Client: The target is an HPr domain-containing protein from Paenibacillus: MKALKITMQTDGFPVLFAKQLSQAAAAYTSEIRIIWEERNIISDVKSILGLMALEVKKGTVLTLTFDGSDEEQAMELEKLFE

The starting antibody Fv, numbered sequentially along each chain (H: heavy, L: light, no prefix for target residues), is: VH: QVQLQESGPGLVKPSETLSLTCTVSGGSISRSDFSQGWIRQPPGKGLEWIGSILSRDLTSYNPSLKSRVTISVDTSKNQFSLKMNSMTAADTAVYYCARYKALELSPVNTKYLLVPLYWGQGTLVTVSS VL: QSALTQPPSVSGAPGQRVAISCTGSSAYIGAGEGVHWYQQLPRTAPKLLIYGNTIRLSGVPDRFSGSQSGTSASLVITGLQPEDEADYFCQSFDSTLNNKVFGTGTKVTVL

Predicted complex (target, then binder):
């Protein structure tokens, strides 16, 4: 399993970003999750509904996890949070 | 079946460092749908969350304790640990280790919640001269 | 301080209904993660009963139910049994403290 921290650039996940991120994540076979550790919430990054259900604020730090055969390659998704 | 066991000293002097270890049996500590944590309870009082750890560098701490708390994991021993510096009498409590599991909150949203399903029996730590 | 407020004690005869309130600010009750409820029997570790306001764990009797409205959550025990005599704690996230906060606790006494 690989993991990294990201900082939200927006309040929540707007539908266009949720679609972009989930579609990019779907290219990988790894399980890709976003974890809001302070609130014990986990969402599947490949799910638009799972992303949009996170009501995070701009500046919130979240953890991305990548678990699978292509987990190293899947870490490129971090770039979408810049 | 998953079991947790706390180990460490029951008595700590003021200003010293508490060091506790939790040994997990019946399941791997390294699974991504689990996290490990520490919760304490002063005698006759309520519960206080101390912090949790998913992996070596993925920790979350109670902001009021963060400056003096370190939680770590040793996957080779299937253990996780608590260090708490600068202990005072106010830190006298039963210390529980707990294992959080990701449970489904909504099948429609693929949303999960980490909840503390597994608890150790607790260990009383007394801070006294 | 911003602890979740619970009544110190409630009591009922066997078979009766008791309710335990858990009150906080609107900032941290009714959020997406909801309120969790724990039972603590004497000299034992807490046990999670209900998470996400209403979801019972497997093995928890259906006489235990949870609800949330506004800044308040409630645990209801119907058909009160002698073995339900315990301390009960709510838990939620407090966004003002940025912390996972437990309630003050309620002792349930079975008369």
């Amino acid at each position: 399993m690989k993991a990294l921290k990201i900082t939200m650039q927006t309040d929540g996940f707007p539908v266009l970003f949720a679609k972009q991120l989930s579609q990019a994540a779907a290219a990988y076979t790894s399980e890709i999750r976003i974890i809001w550790e302070e609130r014990n919430i986990i969402s599947d990054v490949k799910s638009i509904l799972g992303l949009m259900a996170l009501e995070v604020k701009k500046g919130t730090v979240l953890t991305l996890t990548f678990d699978g055969s292509d987990e190293e390659q899947a870490m490129e998704l971090e770039k979408l949070f810049e | 079946q998953v079991q947790l066991q706390e180990s460490g000293p029951g008595l700590v002097k003021p200003s010293e460092t508490l060091s506790l270890t939790c040994t997990v049996s019946g399941g791997s500590i390294s699974r991504s749908d689990f996290s490990q944590g520490w919760i304490r309870q002063p005698p006759g009082k309520g519960l206080e969350w101390i912090g949790s750890i998913l992996s070596r560098d993925l920790t979350s701490y109670n902001p009021s304790l963060k400056s003096r708390v370190t939680i770590s994991v040793d996957t080779s021993k299937n253990q996780f640990s608590l260090k708490m510096n600068s202990m005072t009498a106010a830190d006298t409590a039963v210390y529980y280790c707990a294992r959080y599991k990701a449970l489904e909150l909504s099948p429609v949203n693929t949303k999960y919640l980490l909840v503390p399903l597994y608890w150790g029996q607790g260990t009383l730590v007394t801070v006294s001269s | 301080q911003s602890a979740l407020t619970q009544p110190p004690s409630v009591s009922g005869a066997p078979g009766q209904r008791v309710a335990i309130s858990c009150t906080g600010s609107s900032a941290y009750i009714g959020a997406g993660e909801g309120v969790h409820w724990y039972q603590q029997l004497p000299r034992t570790a807490p046990k999670l009963l209900i998470y996400g306001n209403t979801i019972r764990l497997s093995g928890v009797p259906d006489r235990f139910s949870g609800s949330q409205s506004g800044t308040s959550a409630s645990l209801v025990i119907t058909g009160l049994q002698p073995e339900d005599e315990a301390d009960y704690f709510c838990q939620s996230f407090d966004s003002t403290l940025n912390n996972k906060v437990f309630g003050t606790g309620t002792k349930v006494t079975v008369l």

Consultant: All structures and binding effects here are computed by a model rather than measured.

Client: Suppose L:F93E is introduced in the first round. What happens to binding?

Consultant: It probably weakens. In the parent, meaning the best design so far, this CDR-L3 ring rests against the target's E38 and R39. The variant cannot be placed reliably, perhaps because glutamate removes the ring and brings negative charge near E38.

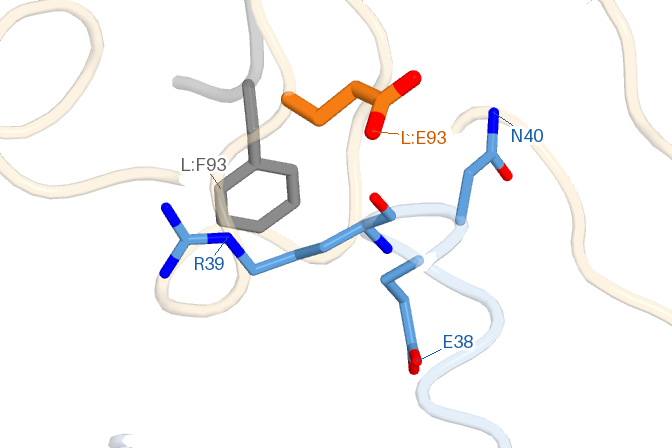
L:F93E overlaid on the parent's pose near E38, R39 and N40, with the old side chain gray, the new one orange and target residues blue. Dashes in these pictures mark polar contacts in a single prediction; the text goes by what most predictions agree on, which may be fewer bonds.

Client: State whether L:E33R is favourable or unfavourable.

Consultant: Unfavourable, by prediction. L:E33, in CDR-L1, lies against R39 and I41 and forms a salt bridge with R39. Arginine presumably turns that attraction into repulsion, and the model finds no dependable binding arrangement.

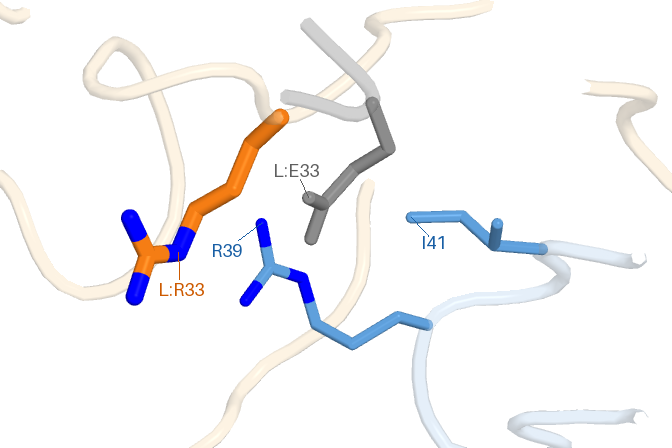
L:E33R with the target's R39 and I41.

Client: If H:K111L is made, does binding suffer?

Consultant: No, predicted binding improves. The CDR-H3 lysine touches I41, whereas leucine settles against S43 and the helix residue A53. An uncharged, hydrophobic side chain seems to suit this largely nonpolar patch. The variant becomes the parent.

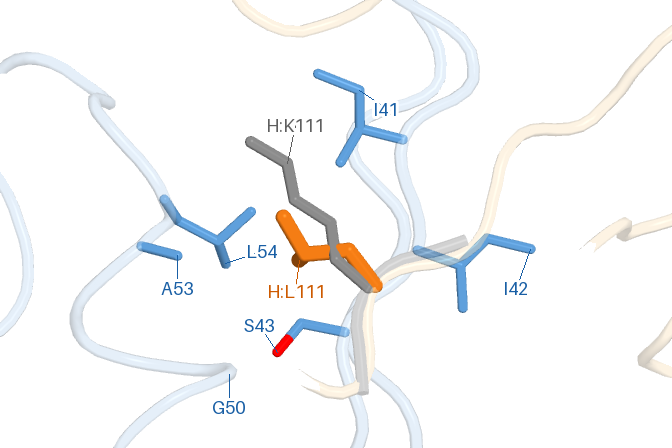
H:K111L among target residues including I41, S43 and A53.

Client: Do H:T59I, H:Y112N and H:L114S together weaken binding?

Consultant: Yes, greatly, in the model, and the antibody docks differently. In the parent, H:Y112 and H:L114 make backbone hydrogen bonds with I42 and N40, pairing CDR-H3 with a target strand. Now H:N112 only grazes R39 and I41, and H:S114 has no lasting contact. Position 59 in CDR-H2, previously just brushing K5 and E37, takes over the backbone bond to I42. Losing the original pairing probably matters, though no single edit can be blamed.

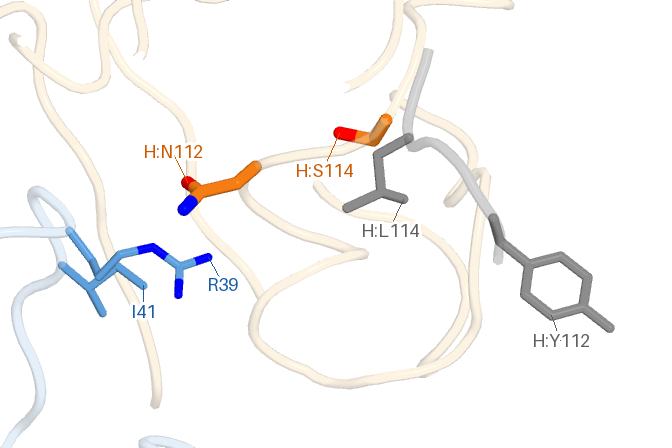
H:L114S and H:Y112N near R39 and I41, with the parent overlaid on the variant's pose.

Client: Suppose H:T110G and L:F93Y go in together. What then?

Consultant: Binding likely improves. H:T110 hydrogen-bonds to S47; glycine instead bonds backbone to backbone with D44, while the backbone of H:N109 picks up S47. Glycine's flexibility may let the loop follow the strand further. L:Y93 keeps the ring against E38 and R39. The credit cannot be divided, and both edits join the parent.

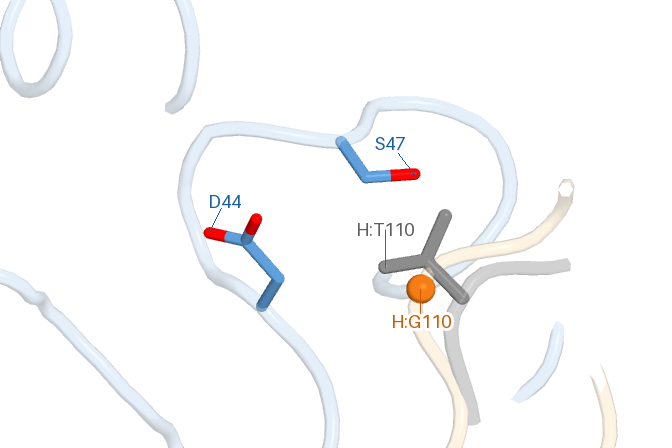
H:T110G with the target's D44 and S47.

Client: Is the CDR-H2 combination H:S55A, H:R56L and H:S60Y favourable or unfavourable?

Consultant: It is predicted to be unfavourable. H:S60 only skims E37 and E38, while tyrosine lies against K5 and E37 and hydrogen-bonds to T63. Position 55 gains a faint touch on M1 and A3, and 56 has no stable contact either way. Neighbouring residues gain contacts too, so the interface does not explain the decline.

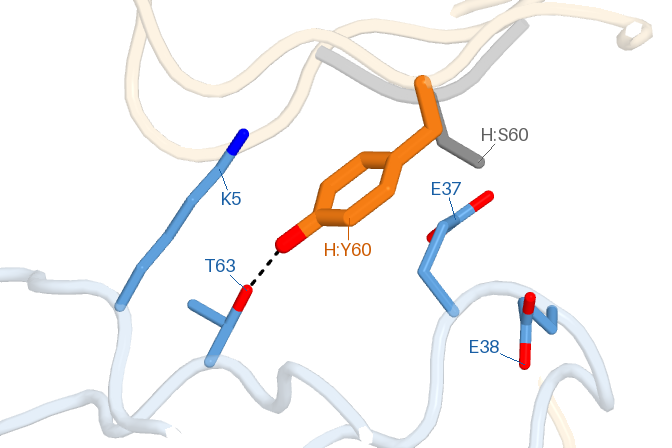
H:S60Y with the target's K5, E37, E38 and T63.

Client: If L:Y93L is made, does binding suffer?

Consultant: Yes, it is expected to. Leucine still meets E38 and R39, but H:L114 loses its backbone pairing and packing with N40, and H:N109 lets go of S47, despite gains elsewhere. A flat ring at L:93 may help keep the neighbouring CDR-H3 seated.

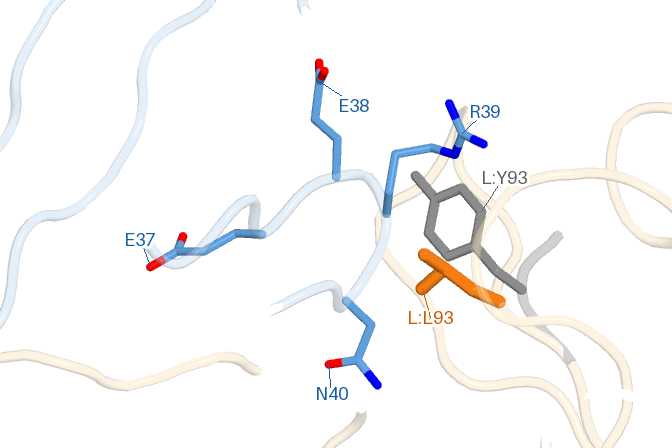
L:Y93L near E37, E38, R39 and N40, with the parent overlaid on the variant's pose.

Client: Do H:L54V, H:L113P and H:L114M weaken binding?

Consultant: Yes, severely, according to the model, which yields no trustworthy complex. In the parent, H:L54 touches M1, H:L113 covers I41, and H:L114 holds N40 and I42. Proline restricts the backbone and could distort the strand pairing, but it is not tested alone.

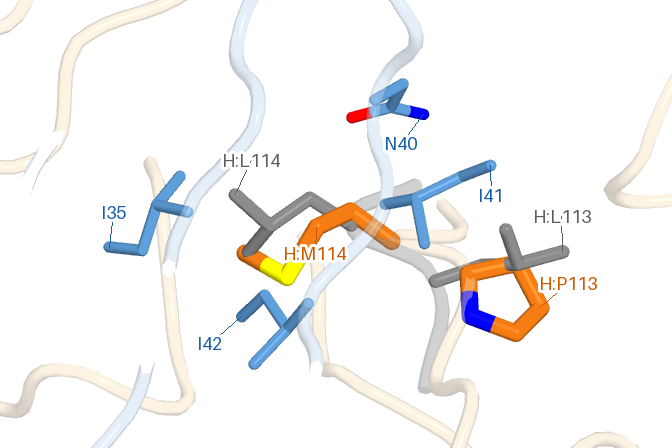
H:L114M and H:L113P with I35, N40, I41 and I42.

Client: Suppose the next round brings L:K100R. What happens?

Consultant: Probably little change. The CDR-L3 lysine hydrogen-bonds to N40 and the backbone of E37. Arginine keeps those bonds and reaches the backbone of E38, although H:N109 loses its bond to G50. Either long, positive donor seems to fit this acidic loop. The parent keeps lysine.

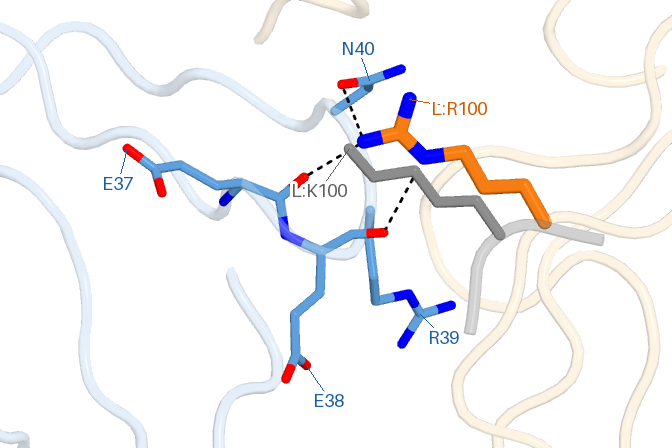
L:K100R with E37, E38, R39 and N40.

Client: State whether H:L58F, H:N109L and L:N98G together are favourable or unfavourable.

Consultant: Favourable, as modelled. H:F58 keeps leucine's contacts with A3, K5 and T63 and adds L4, plausibly because a ring covers more of the sheet. H:L109, like the asparagine, touches L49 and bonds through its backbone to S47 and G50, but offers L49 a more hydrophobic partner. L:G98 brushes E38, where asparagine had no regular contact. Their separate contributions are unknown, and all three enter the parent.

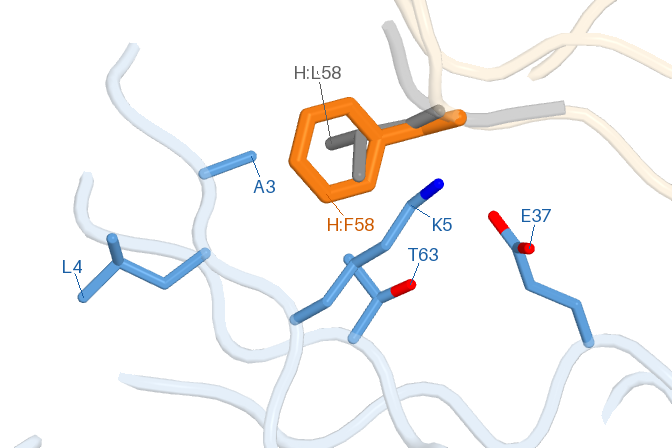
H:L58F with A3, L4, K5, E37 and T63.

Client: If H:Y100V is made, does binding suffer?

Consultant: Yes, the predicted loss is large. This CDR-H3 tyrosine only grazes N40, and valine makes no lasting contact. Yet H:L113 also loses I41, H:L111 loses G50 and H:L54 loses I35. The ring may support the loop's shape, so its slight target contact would understate its role.

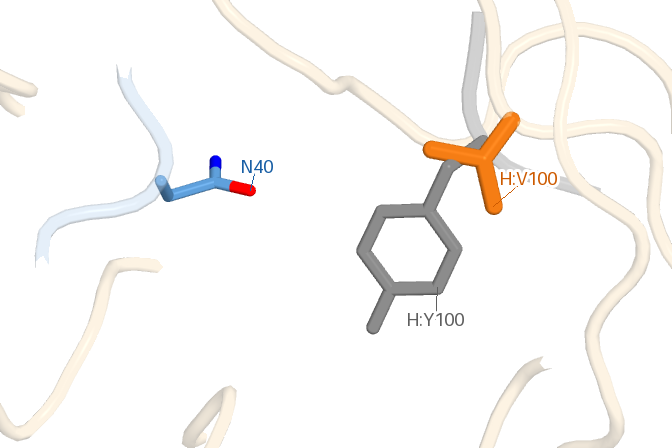
H:Y100V with the target's N40.

Client: Does L:Y93E weaken binding?

Consultant: Yes, sharply, by prediction. In this parent the tyrosine hydrogen-bonds to E38 as well as lying against E38 and R39. Glutamate shifts to R39 and N40, while L:K100 loses its bond to N40 and H:L113 leaves I41. As in the first round, repulsion from E38 and the missing ring are plausible causes.

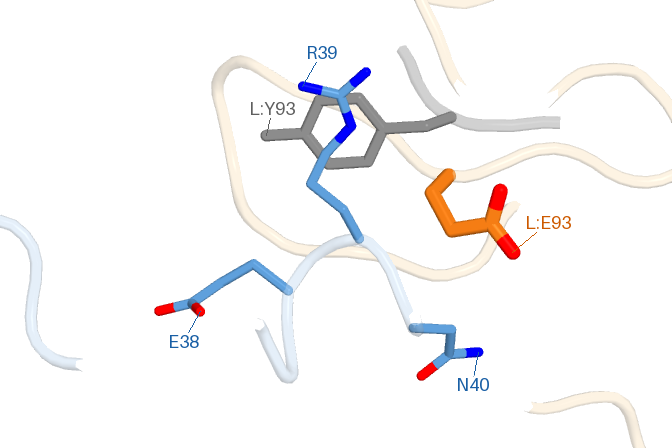
L:Y93E with E38, R39 and N40.

Client: Suppose H:Y100T and H:L114G are introduced. What happens to binding?

Consultant: It probably weakens a great deal. Threonine gives up the light touch on N40. Glycine preserves the backbone bonds to N40 but has no side chain to set against N40 and I42, and contacts with I41, I35 and M1 also disappear. Since replacing H:Y100 alone is already costly in the model, glycine's share is uncertain.

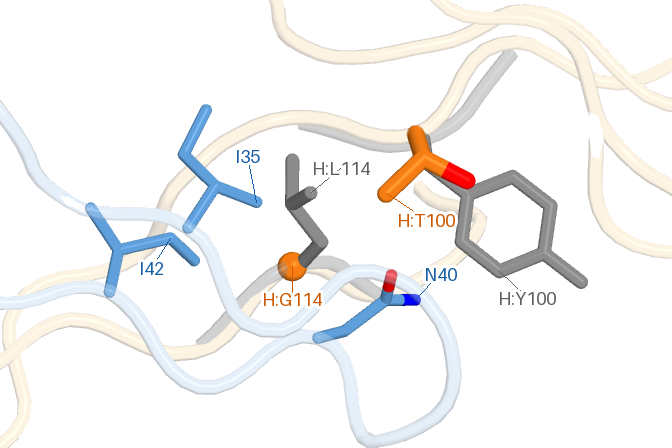
H:L114G and H:Y100T with I35, N40 and I42.

Client: Is H:L113T favourable or unfavourable?

Consultant: Unfavourable, in the model. Leucine covers I41, whereas threonine hydrogen-bonds to N40. L:E33 gains hydrogen bonds as well, but H:L114 loses its backbone pairing with N40. The new polar contacts apparently do not make up for that pairing and the hydrophobic cover on I41.

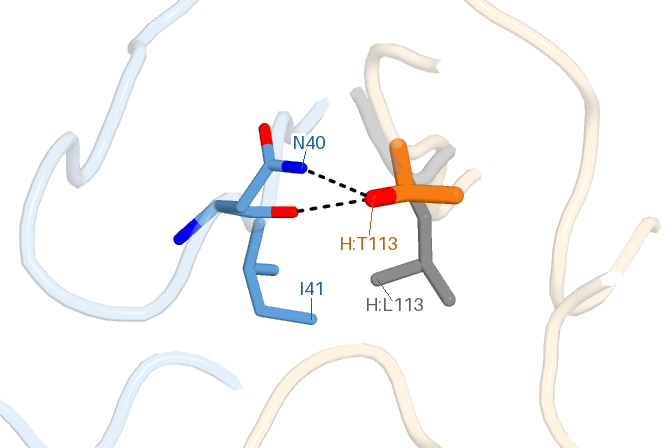
H:L113T with N40 and I41.

Client: If H:S32R, H:S60R and L:K100V are made, does binding suffer?

Consultant: Yes, a steep drop is predicted. H:S32, in CDR-H1, touches M1 and hydrogen-bonds to E31 and D67. Arginine forms salt bridges with those acids but sits near the positive R33. H:R60 goes beyond serine's faint touch on E37 to a salt bridge with E38. Meanwhile, L:V100 loses lysine's bonds to E37 and N40. That loss or the repulsion may outweigh the new bridges; this round cannot separate them.

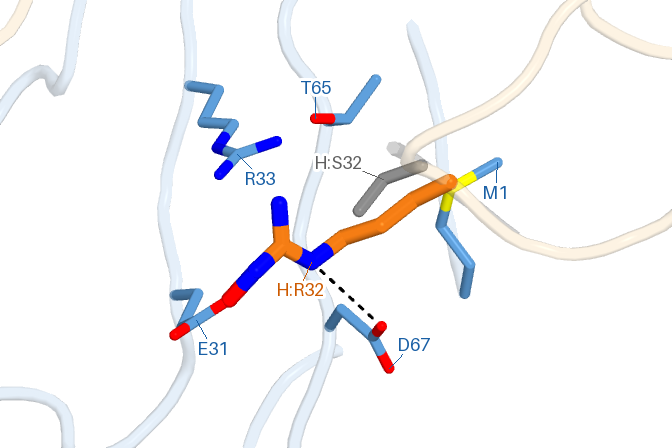
H:S32R with M1, E31, R33, T65 and D67.

Client: Do H:F58H, H:L113M and L:K100H weaken binding?

Consultant: Yes, they are expected to. H:H58 keeps the ring's sheet contacts and adds hydrogen bonds to E37 and T63. However, H:M113 leaves I41 and merely skims N40, and L:H100 trades E37 and N40 for R39 and the backbone of E38. H:L114 also loses a bond to N40. The looser hold around N40 and I41 may be responsible.

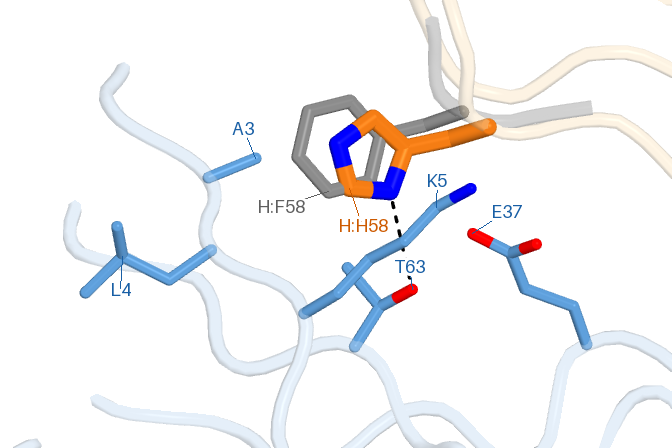
H:F58H with A3, L4, K5, E37 and T63.

Client: Suppose H:L113N and H:L114Q are introduced. What happens?

Consultant: Binding likely becomes much weaker. Asparagine abandons I41 for a hydrogen bond to the backbone of N40. Glutamine still touches I42 but loses leucine's bonds and packing with N40. Polar side chains seem poorly matched to these isoleucines, though the edits' effects are entangled.

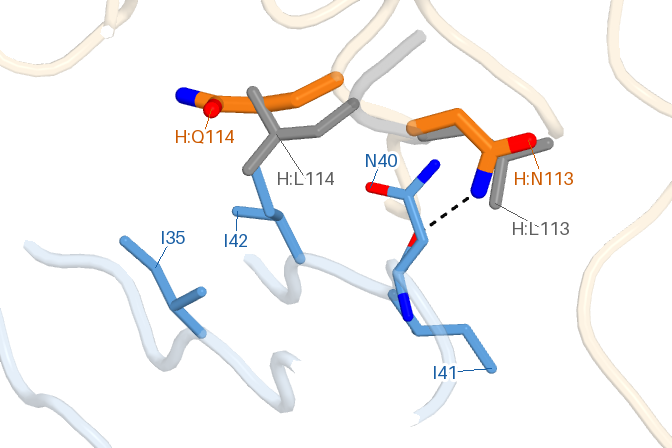
H:L114Q and H:L113N with I35, N40, I41 and I42.

Client: State whether H:R31K is favourable or unfavourable.

Consultant: Neither; the prediction looks neutral. Both residues only brush M1 from CDR-H1, and the charge is conserved, so little changes at the interface. The parent keeps arginine.

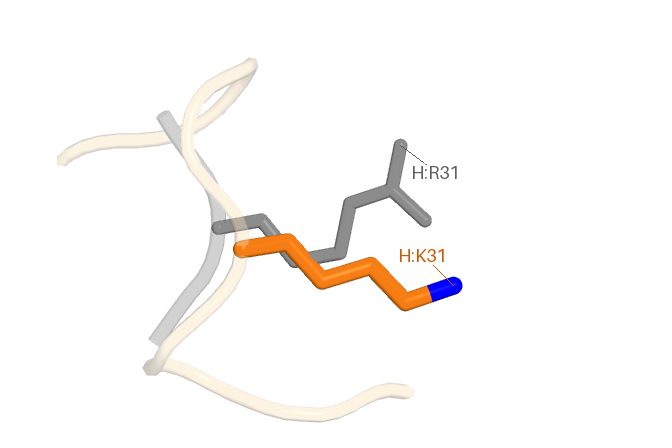
H:R31K, with no target residue close enough to be drawn.

Client: Which design comes out best overall?

Consultant: The parent from the tenth round, carrying H:L58F, H:N109L, H:T110G, H:K111L, L:F93Y and L:N98G. It is predicted to bind far better than the start, with a confidently modelled interface.

Its sequence is: VH: QVQLQESGPGLVKPSETLSLTCTVSGGSISRSDFSQGWIRQPPGKGLEWIGSILSRDFTSYNPSLKSRVTISVDTSKNQFSLKMNSMTAADTAVYYCARYKALELSPVLGLYLLVPLYWGQGTLVTVSS VL: QSALTQPPSVSGAPGQRVAISCTGSSAYIGAGEGVHWYQQLPRTAPKLLIYGNTIRLSGVPDRFSGSQSGTSASLVITGLQPEDEADYFCQSYDSTLGNKVFGTGTKVTVL

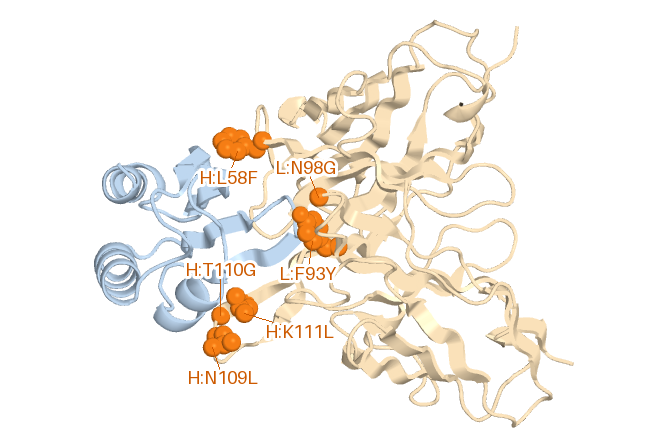
The final complex, with the target pale blue, the binder pale orange and side chains that differ from the start as orange spheres.

Client: What does this target want from a binder?

Consultant: The predictions favour a CDR-H3 that pairs its backbone with the target's N40, I42 and D44 and continues to S47 and G50. Leucine suits H:111 beside the helix and H:113 over I41, and tyrosine at H:100 appears to brace the loop. The best design also has H:Y112 and H:L114 against I42, H:G110 beside D44, H:L109 against L49 and H:F58 on the sheet around K5, although these positions are only varied alongside others.

Around the target's E37 to N40, the predictions favour an aromatic ring at L:93, an acid at L:33 facing R39, and lysine or arginine at L:100.

They argue against glutamate or leucine at L:93, reversing the charge at L:33, shrinking H:Y100, and putting polar residues or proline into the H:112 to H:114 stretch. Extra hydrogen bonds and salt bridges bring no predicted gain in variants that also lose the hold on N40 or I41.